Binding an archaeal MPN domain-containing protein

The surface this binder covers on its target, an archaeal MPN domain-containing protein, includes a helix bearing aromatic side chains, an exposed strand edge and nearby loops. The starting design is a 72-residue minibinder. All structures and binding outcomes here come from computation, and none has been measured.

Target sequence: MSWKIKKNVLDSILAFSKSFYPNEFSALLFCDLDTHVIKDIYFLPGTYSNDHSAYLRLDLAPMSLSLVGSIHSHPTGKGKPSLADLNFFSSKDINIITYFPFCLDCYECYNSKGEKISLEIVD

Starting binder: MKTYRAKVIIVDENGEEETFSIIIMPDPEEDSEEYKKMFDAKYFYKNEDGDYVFENDKGKKIIIHILRELDN

Structure prediction before any mutation:
């Protein structure tokens, strides 16, 4: 089953990525695991770099089973993940990299193994 | 730790706005310094409406209005 993203969520992550340029933007994604639809964006400070306190917050969150997605932006370079990105991706089911200039097709998606996957836009 | 549905307004340097509905954890008041780092903001304050404002020194703002606490 392929992954899908709600259009308003994709618009949000691109808009946030543009707003934070030239700095990196990062957030977590709420995913419906039955339908494979990315439905919401979560702001959870400190989670991206394997911060111990961020992992504790995820364990305590009432929606933690649905927080299996991530997004971060690349202000330079396209959507190719770094080694650090690949290490972080291993803890998530779906990972999106947005990249400059953050146009509608300026993103790539990766599974937990760092393999590119396709993403269908839905309402 | 509690999660919240929030309205977020991005205000660019020209005053143009985009609005999004998101989920946040934790409340920005509980962890304002981590939110400042996340948003690359220099200032954090509450406005007259009680919204949380993260502002850089070039006029960009991220405004967070808590709509409700989420129970699961």

Initially, binder I23 and M25 form backbone hydrogen bonds with the target strand carrying I41 and F43. Each trial changes the best binder so far, called the parent.

Q: Might the T3R and I22V variant be expected to bind more poorly?

A: No; predicted binding is similar, and the parent stays. Binder loop residue 3 trades packing against target P62 for a hydrogen bond to target Y42. In the binder's second strand, the smaller valine still reaches target F16, I41 and F43.

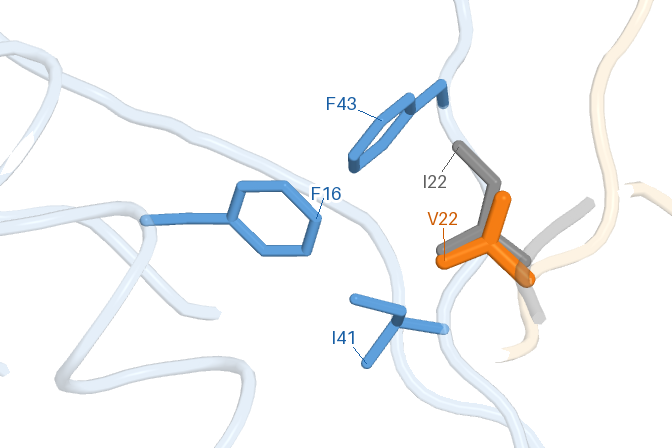
I22V is shown with the old side chain gray, the new one orange and target F16, I41 and F43 blue. In every panel, a dashed line is a polar contact in that particular model; the description keeps to bonds found in a majority of the models.

Q: With S21G and I62L, is binding tightened or loosened?

A: Seemingly neither, by prediction, so neither change is kept. Both strand positions only graze the target beforehand. Afterward, glycine has no steady contact and leucine brushes target F20, while the binder shifts so that its I24 pairs with target I41.

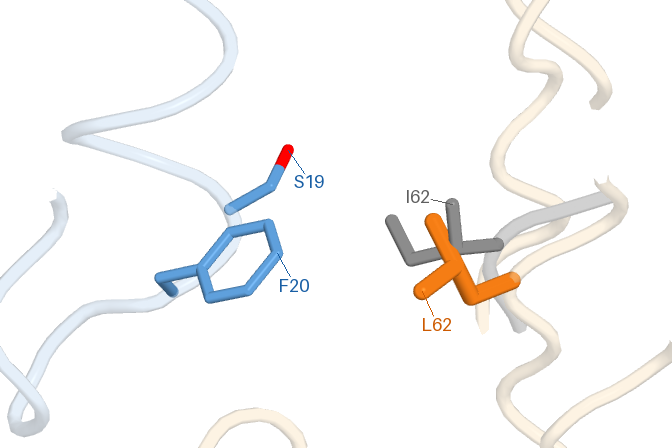
I62L is shown near target S19 and F20.

Q: Tighter or looser binding after T3E, I23T and P26I?

A: Looser, by prediction; the parent stays. Binder T23 keeps the backbone bond to target F43 but loses the one to I41, along with packing against target D40. Binder residue 3 leaves target P62, and loop residue 26 remains marginal. Weaker strand pairing may be responsible.

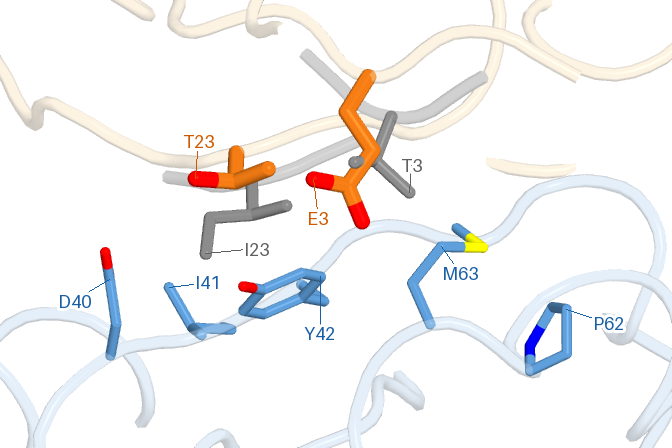
I23T and T3E are shown with target D40, I41, Y42 and P62.

Q: After I22V and D31V, does predicted binding go down?

A: No, it goes up, and this becomes the parent. Binder helix residue 31 exchanges a salt bridge with target R57 for nonpolar packing against target P45, and binder Y35 gains target F43 and L44. Binder V22 retains target F16 and F43 but loses I41. Closer helix packing is a plausible cause, though neither change is tested alone.

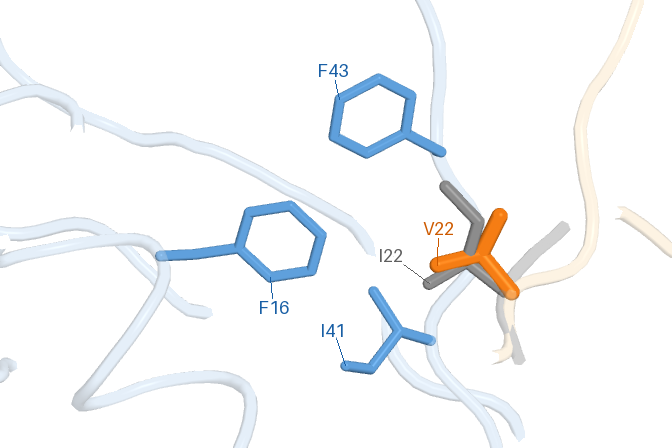
I22V is shown beside target F16, I41 and F43.

Q: Might T3A, V31A and D40L be expected to weaken binding?

A: Yes, far poorer binding is expected, and all are dropped. The short alanine at 31 loses target P45, the binder shifts, and its Y35 leaves target F43 and L44. Binder loop positions 3 and 40 have little contact either way, so the helix may have lost a support.

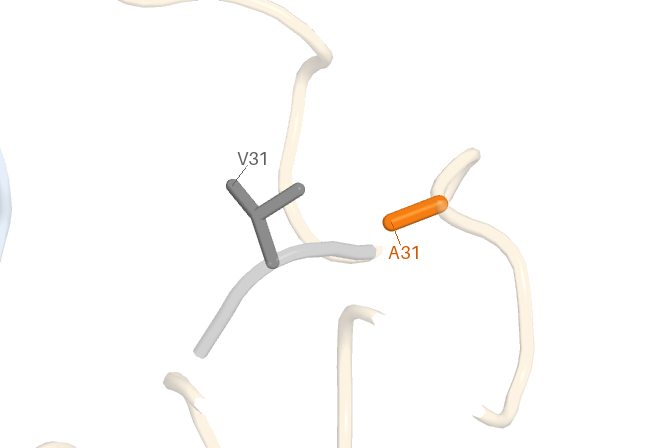
V31A is shown with the old binder laid onto the new pose.

Q: With E18Q and K60L, is binding tightened or loosened?

A: Loosened, going by the prediction; the parent stays. In the binder's fifth strand, leucine cannot replace lysine's hydrogen bond to the backbone of target S19. Binder residue 18 remains peripheral, while binder M25 loses its backbone bond to target F43.

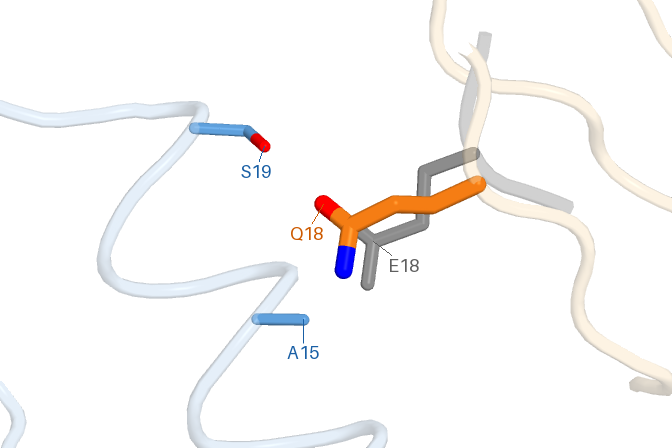
E18Q is shown near target A15 and S19.

Q: Tighter or looser binding after V8D, I23E and K60R?

A: Far looser, by prediction, and nothing is kept. In the parent, V8 rests against target F16, I23 lies across target D40 and Y42, and K60 bonds to target S19. The variant cannot be placed reliably, so it is only an inference that acidic groups suit these aromatic and acidic neighbours poorly.

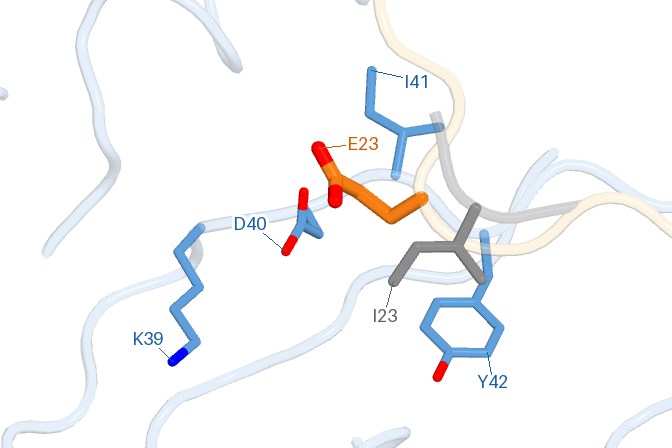
I23E, laid onto the parent's pose, is shown with target K39, D40, I41 and Y42.

Q: After E18V, I24K and Y35F, does predicted binding fall?

A: No, it stays about level, and the parent remains. Binder residue 24 goes from packing against target F43 to backbone pairing with I41 and F43, suggesting that the strand slides. Binder F35 keeps target F43 and P45 but lacks tyrosine's hydrogen bond, and binder V18 makes no steady contact.

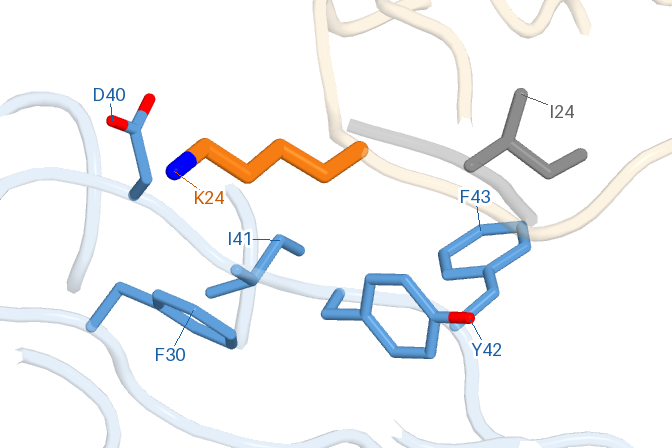
I24K is shown with target D40, I41, Y42 and F43.

Q: Might the R5L and V31H variant be expected to bind more poorly?

A: Yes, much poorer binding is expected; the parent stays. No dependable binding arrangement emerges. Leucine cannot form the salt bridge from the binder's first strand to target D40, and histidine may fit target P45 less well than valine. Their effects cannot be separated.

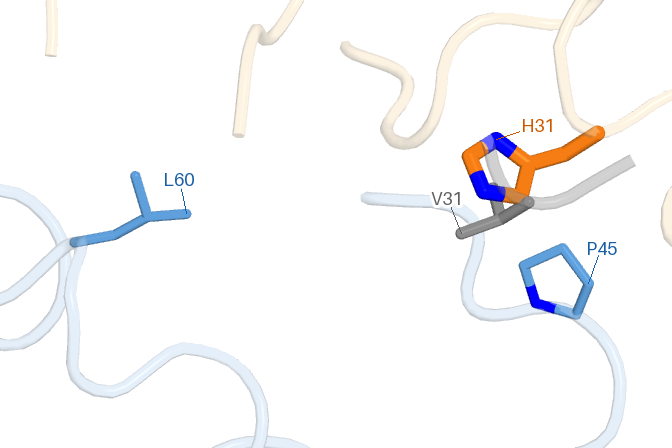
V31H is shown with target P45 and L60.

Q: With N14K and F20H, is binding tightened or loosened?

A: Greatly tightened, by prediction, and both changes carry forward. Like the phenylalanine before it, binder H20 lies against target S12 and F16; it gives up target A15 but adds a hydrogen bond to S12. A polar ring may suit this partly polar patch. Binder loop residue 14 has no steady contact, though its contribution cannot be excluded.

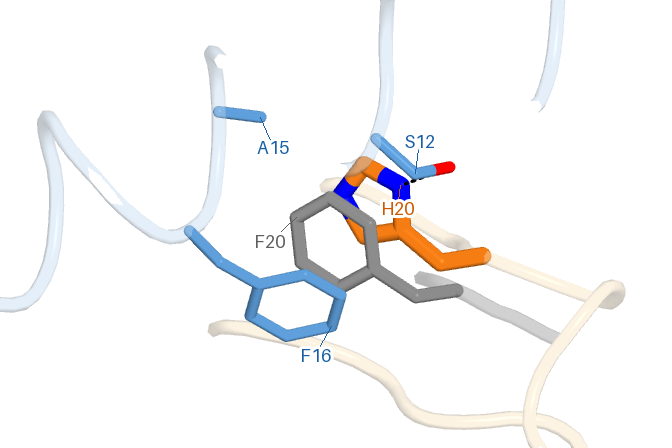
F20H is shown beside target S12, A15 and F16.

Q: Tighter or looser binding after E18Q, K37D and F39Y?

A: Looser, as modelled, so all are dropped. Binder helix residue 39 still meets target F20 and F43, and binder residues 18 and 37 remain marginal. These contacts explain little, but elsewhere binder H20 loses its hold on target S12 and F16.

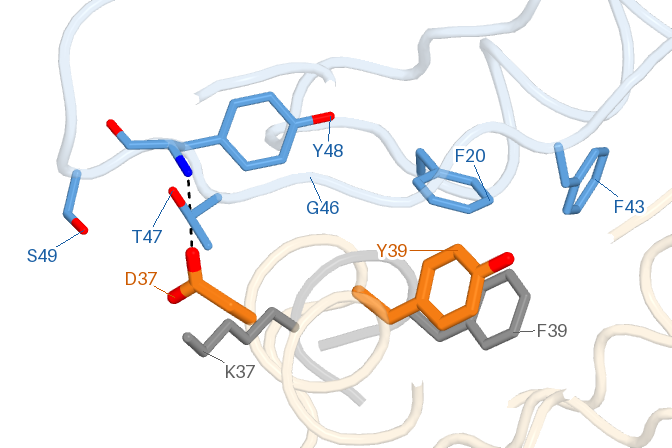
F39Y and K37D are shown with target F20, F43 and T47.

Q: After M1L and Y35E, does predicted binding go down?

A: Yes, sharply; the parent stays. Binder residue 1 keeps target L60. Binder residue 35 leaves target F43 and P45 for a hydrogen bond to the backbone of G46, and the binder shifts. Glutamate probably substitutes poorly for a ring on this nonpolar surface.

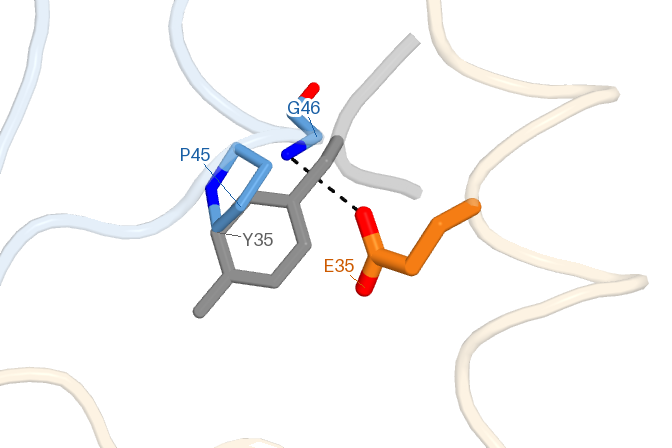
Y35E is shown near target P45 and G46, with the old binder laid onto the new pose.

Q: Might I24L, S32V and D40G be expected to weaken binding?

A: No; better binding is expected, making this the parent. Beforehand, binder I24 is modelled pairing with target I41 and F43. Leucine instead packs against F43, and the binder shifts, restoring its M25 backbone bond to that residue. Binder positions 32 and 40 make little or no contact. Strand realignment may explain the gain.

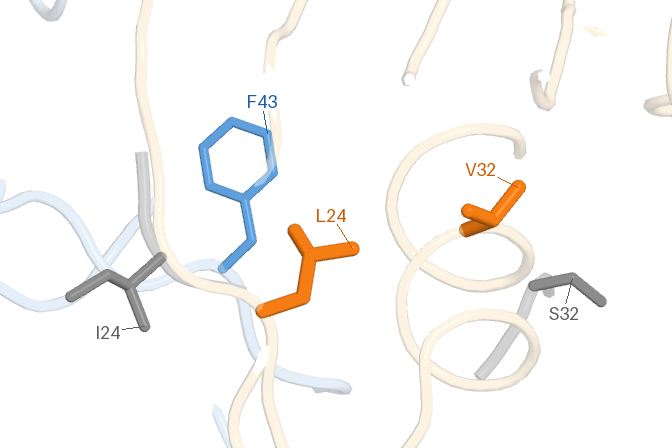
I24L and S32V are shown with target F43, the old binder laid onto the new pose.

Q: With R5N, E18Q and E34D, is binding tightened or loosened?

A: Much loosened, by prediction; nothing is kept. Binder residue 5 loses its salt bridge to target D40, while residue 18 still skims target A15. Binder D34 keeps target P45 and gains a salt bridge to target R57, apparently too little to compensate.

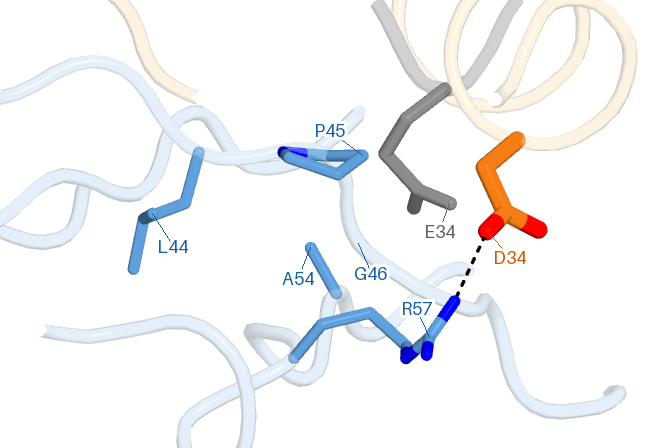
E34D is shown with target P45 and R57.

Q: Tighter or looser binding after L24E and I62V?

A: Looser, as computed; the parent stays. Binder residue 24 moves from packing against target F43 into backbone pairing, placing its new negative charge near target D40, where repulsion is likely. Binder V62 gains packing against target F20, but binder H20 loses target S12.

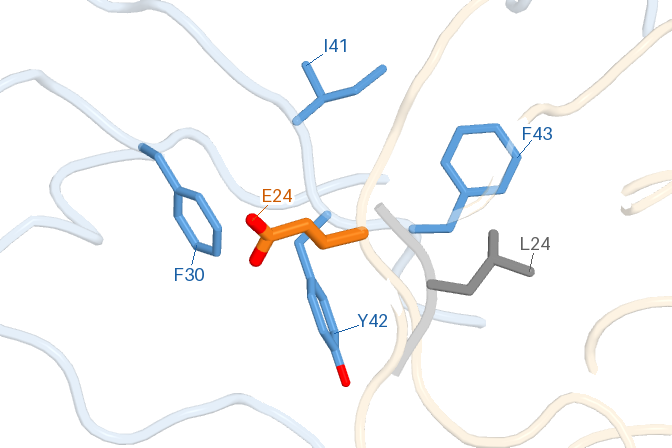
L24E is shown with target F30, I41, Y42 and F43.

Q: After T3G and I62V, does predicted binding fall?

A: No, it holds roughly level, and the parent remains. Binder residue 3 loses a glancing contact with target Y42, and residue 62 still brushes target F20. Both seem peripheral enough to tolerate smaller residues.

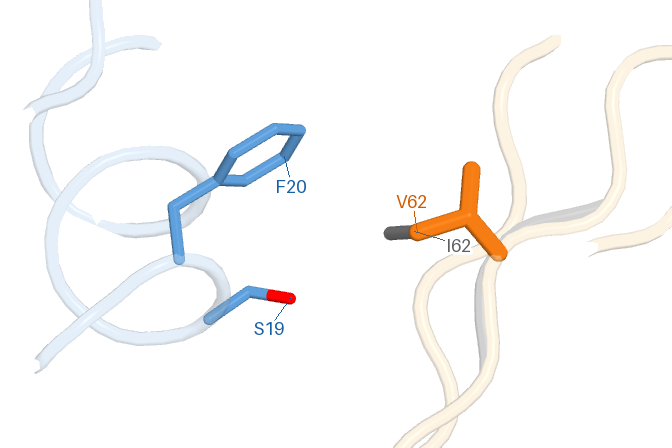
I62V is shown near target S19 and F20.

Q: Might the R5Q, I23R and Y35H variant be expected to bind more poorly?

A: Yes, far poorer binding is expected, and the parent stays. The changes replace the binder's salt-bridge partner for target D40, its nonpolar contact with target Y42, and its tyrosine against target F20, F25 and F43. The variant has no reliable placement, and no single change can be blamed.

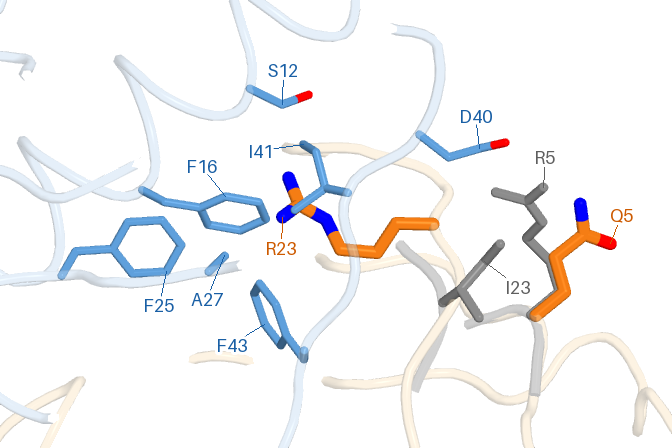
I23R and R5Q, laid onto the parent's pose, are shown with target F16, D40, I41 and F43.

The best design overall carries N14K, F20H, I22V, I24L, D31V, S32V and D40G, and is predicted to bind far better than the start.

Final binder: MKTYRAKVIIVDEKGEEETHSVILMPDPEEVVEEYKKMFGAKYFYKNEDGDYVFENDKGKKIIIHILRELDN

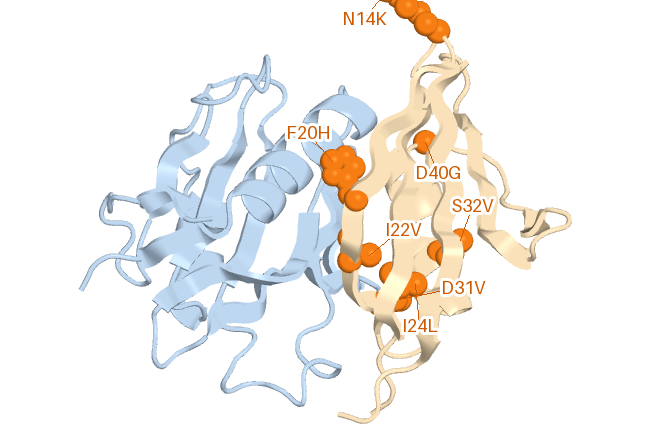
The final complex is shown with the target pale blue, the binder pale orange and side chains differing from the start as orange spheres.

The predictions favor a binder strand that pairs with target I41 and F43 through positions 23 and 25, with nonpolar side chains from 22 to 25. Against the target helix, they favor nonpolar residues at binder 8 and 10 and a hydrogen-bonding ring at 20. On the binder helix, they favor valine at 31 against target P45 and an aromatic residue at 35 against target F43. Binder R5 supplies a salt bridge to target D40, and binder K60 bonds to the target backbone around S19.

Because the changes come in groups, the cautions are inferences: avoid acidic residues at binder 8, 23, 24 and 35, polar replacements for binder I23, and loss of binder R5 or K60.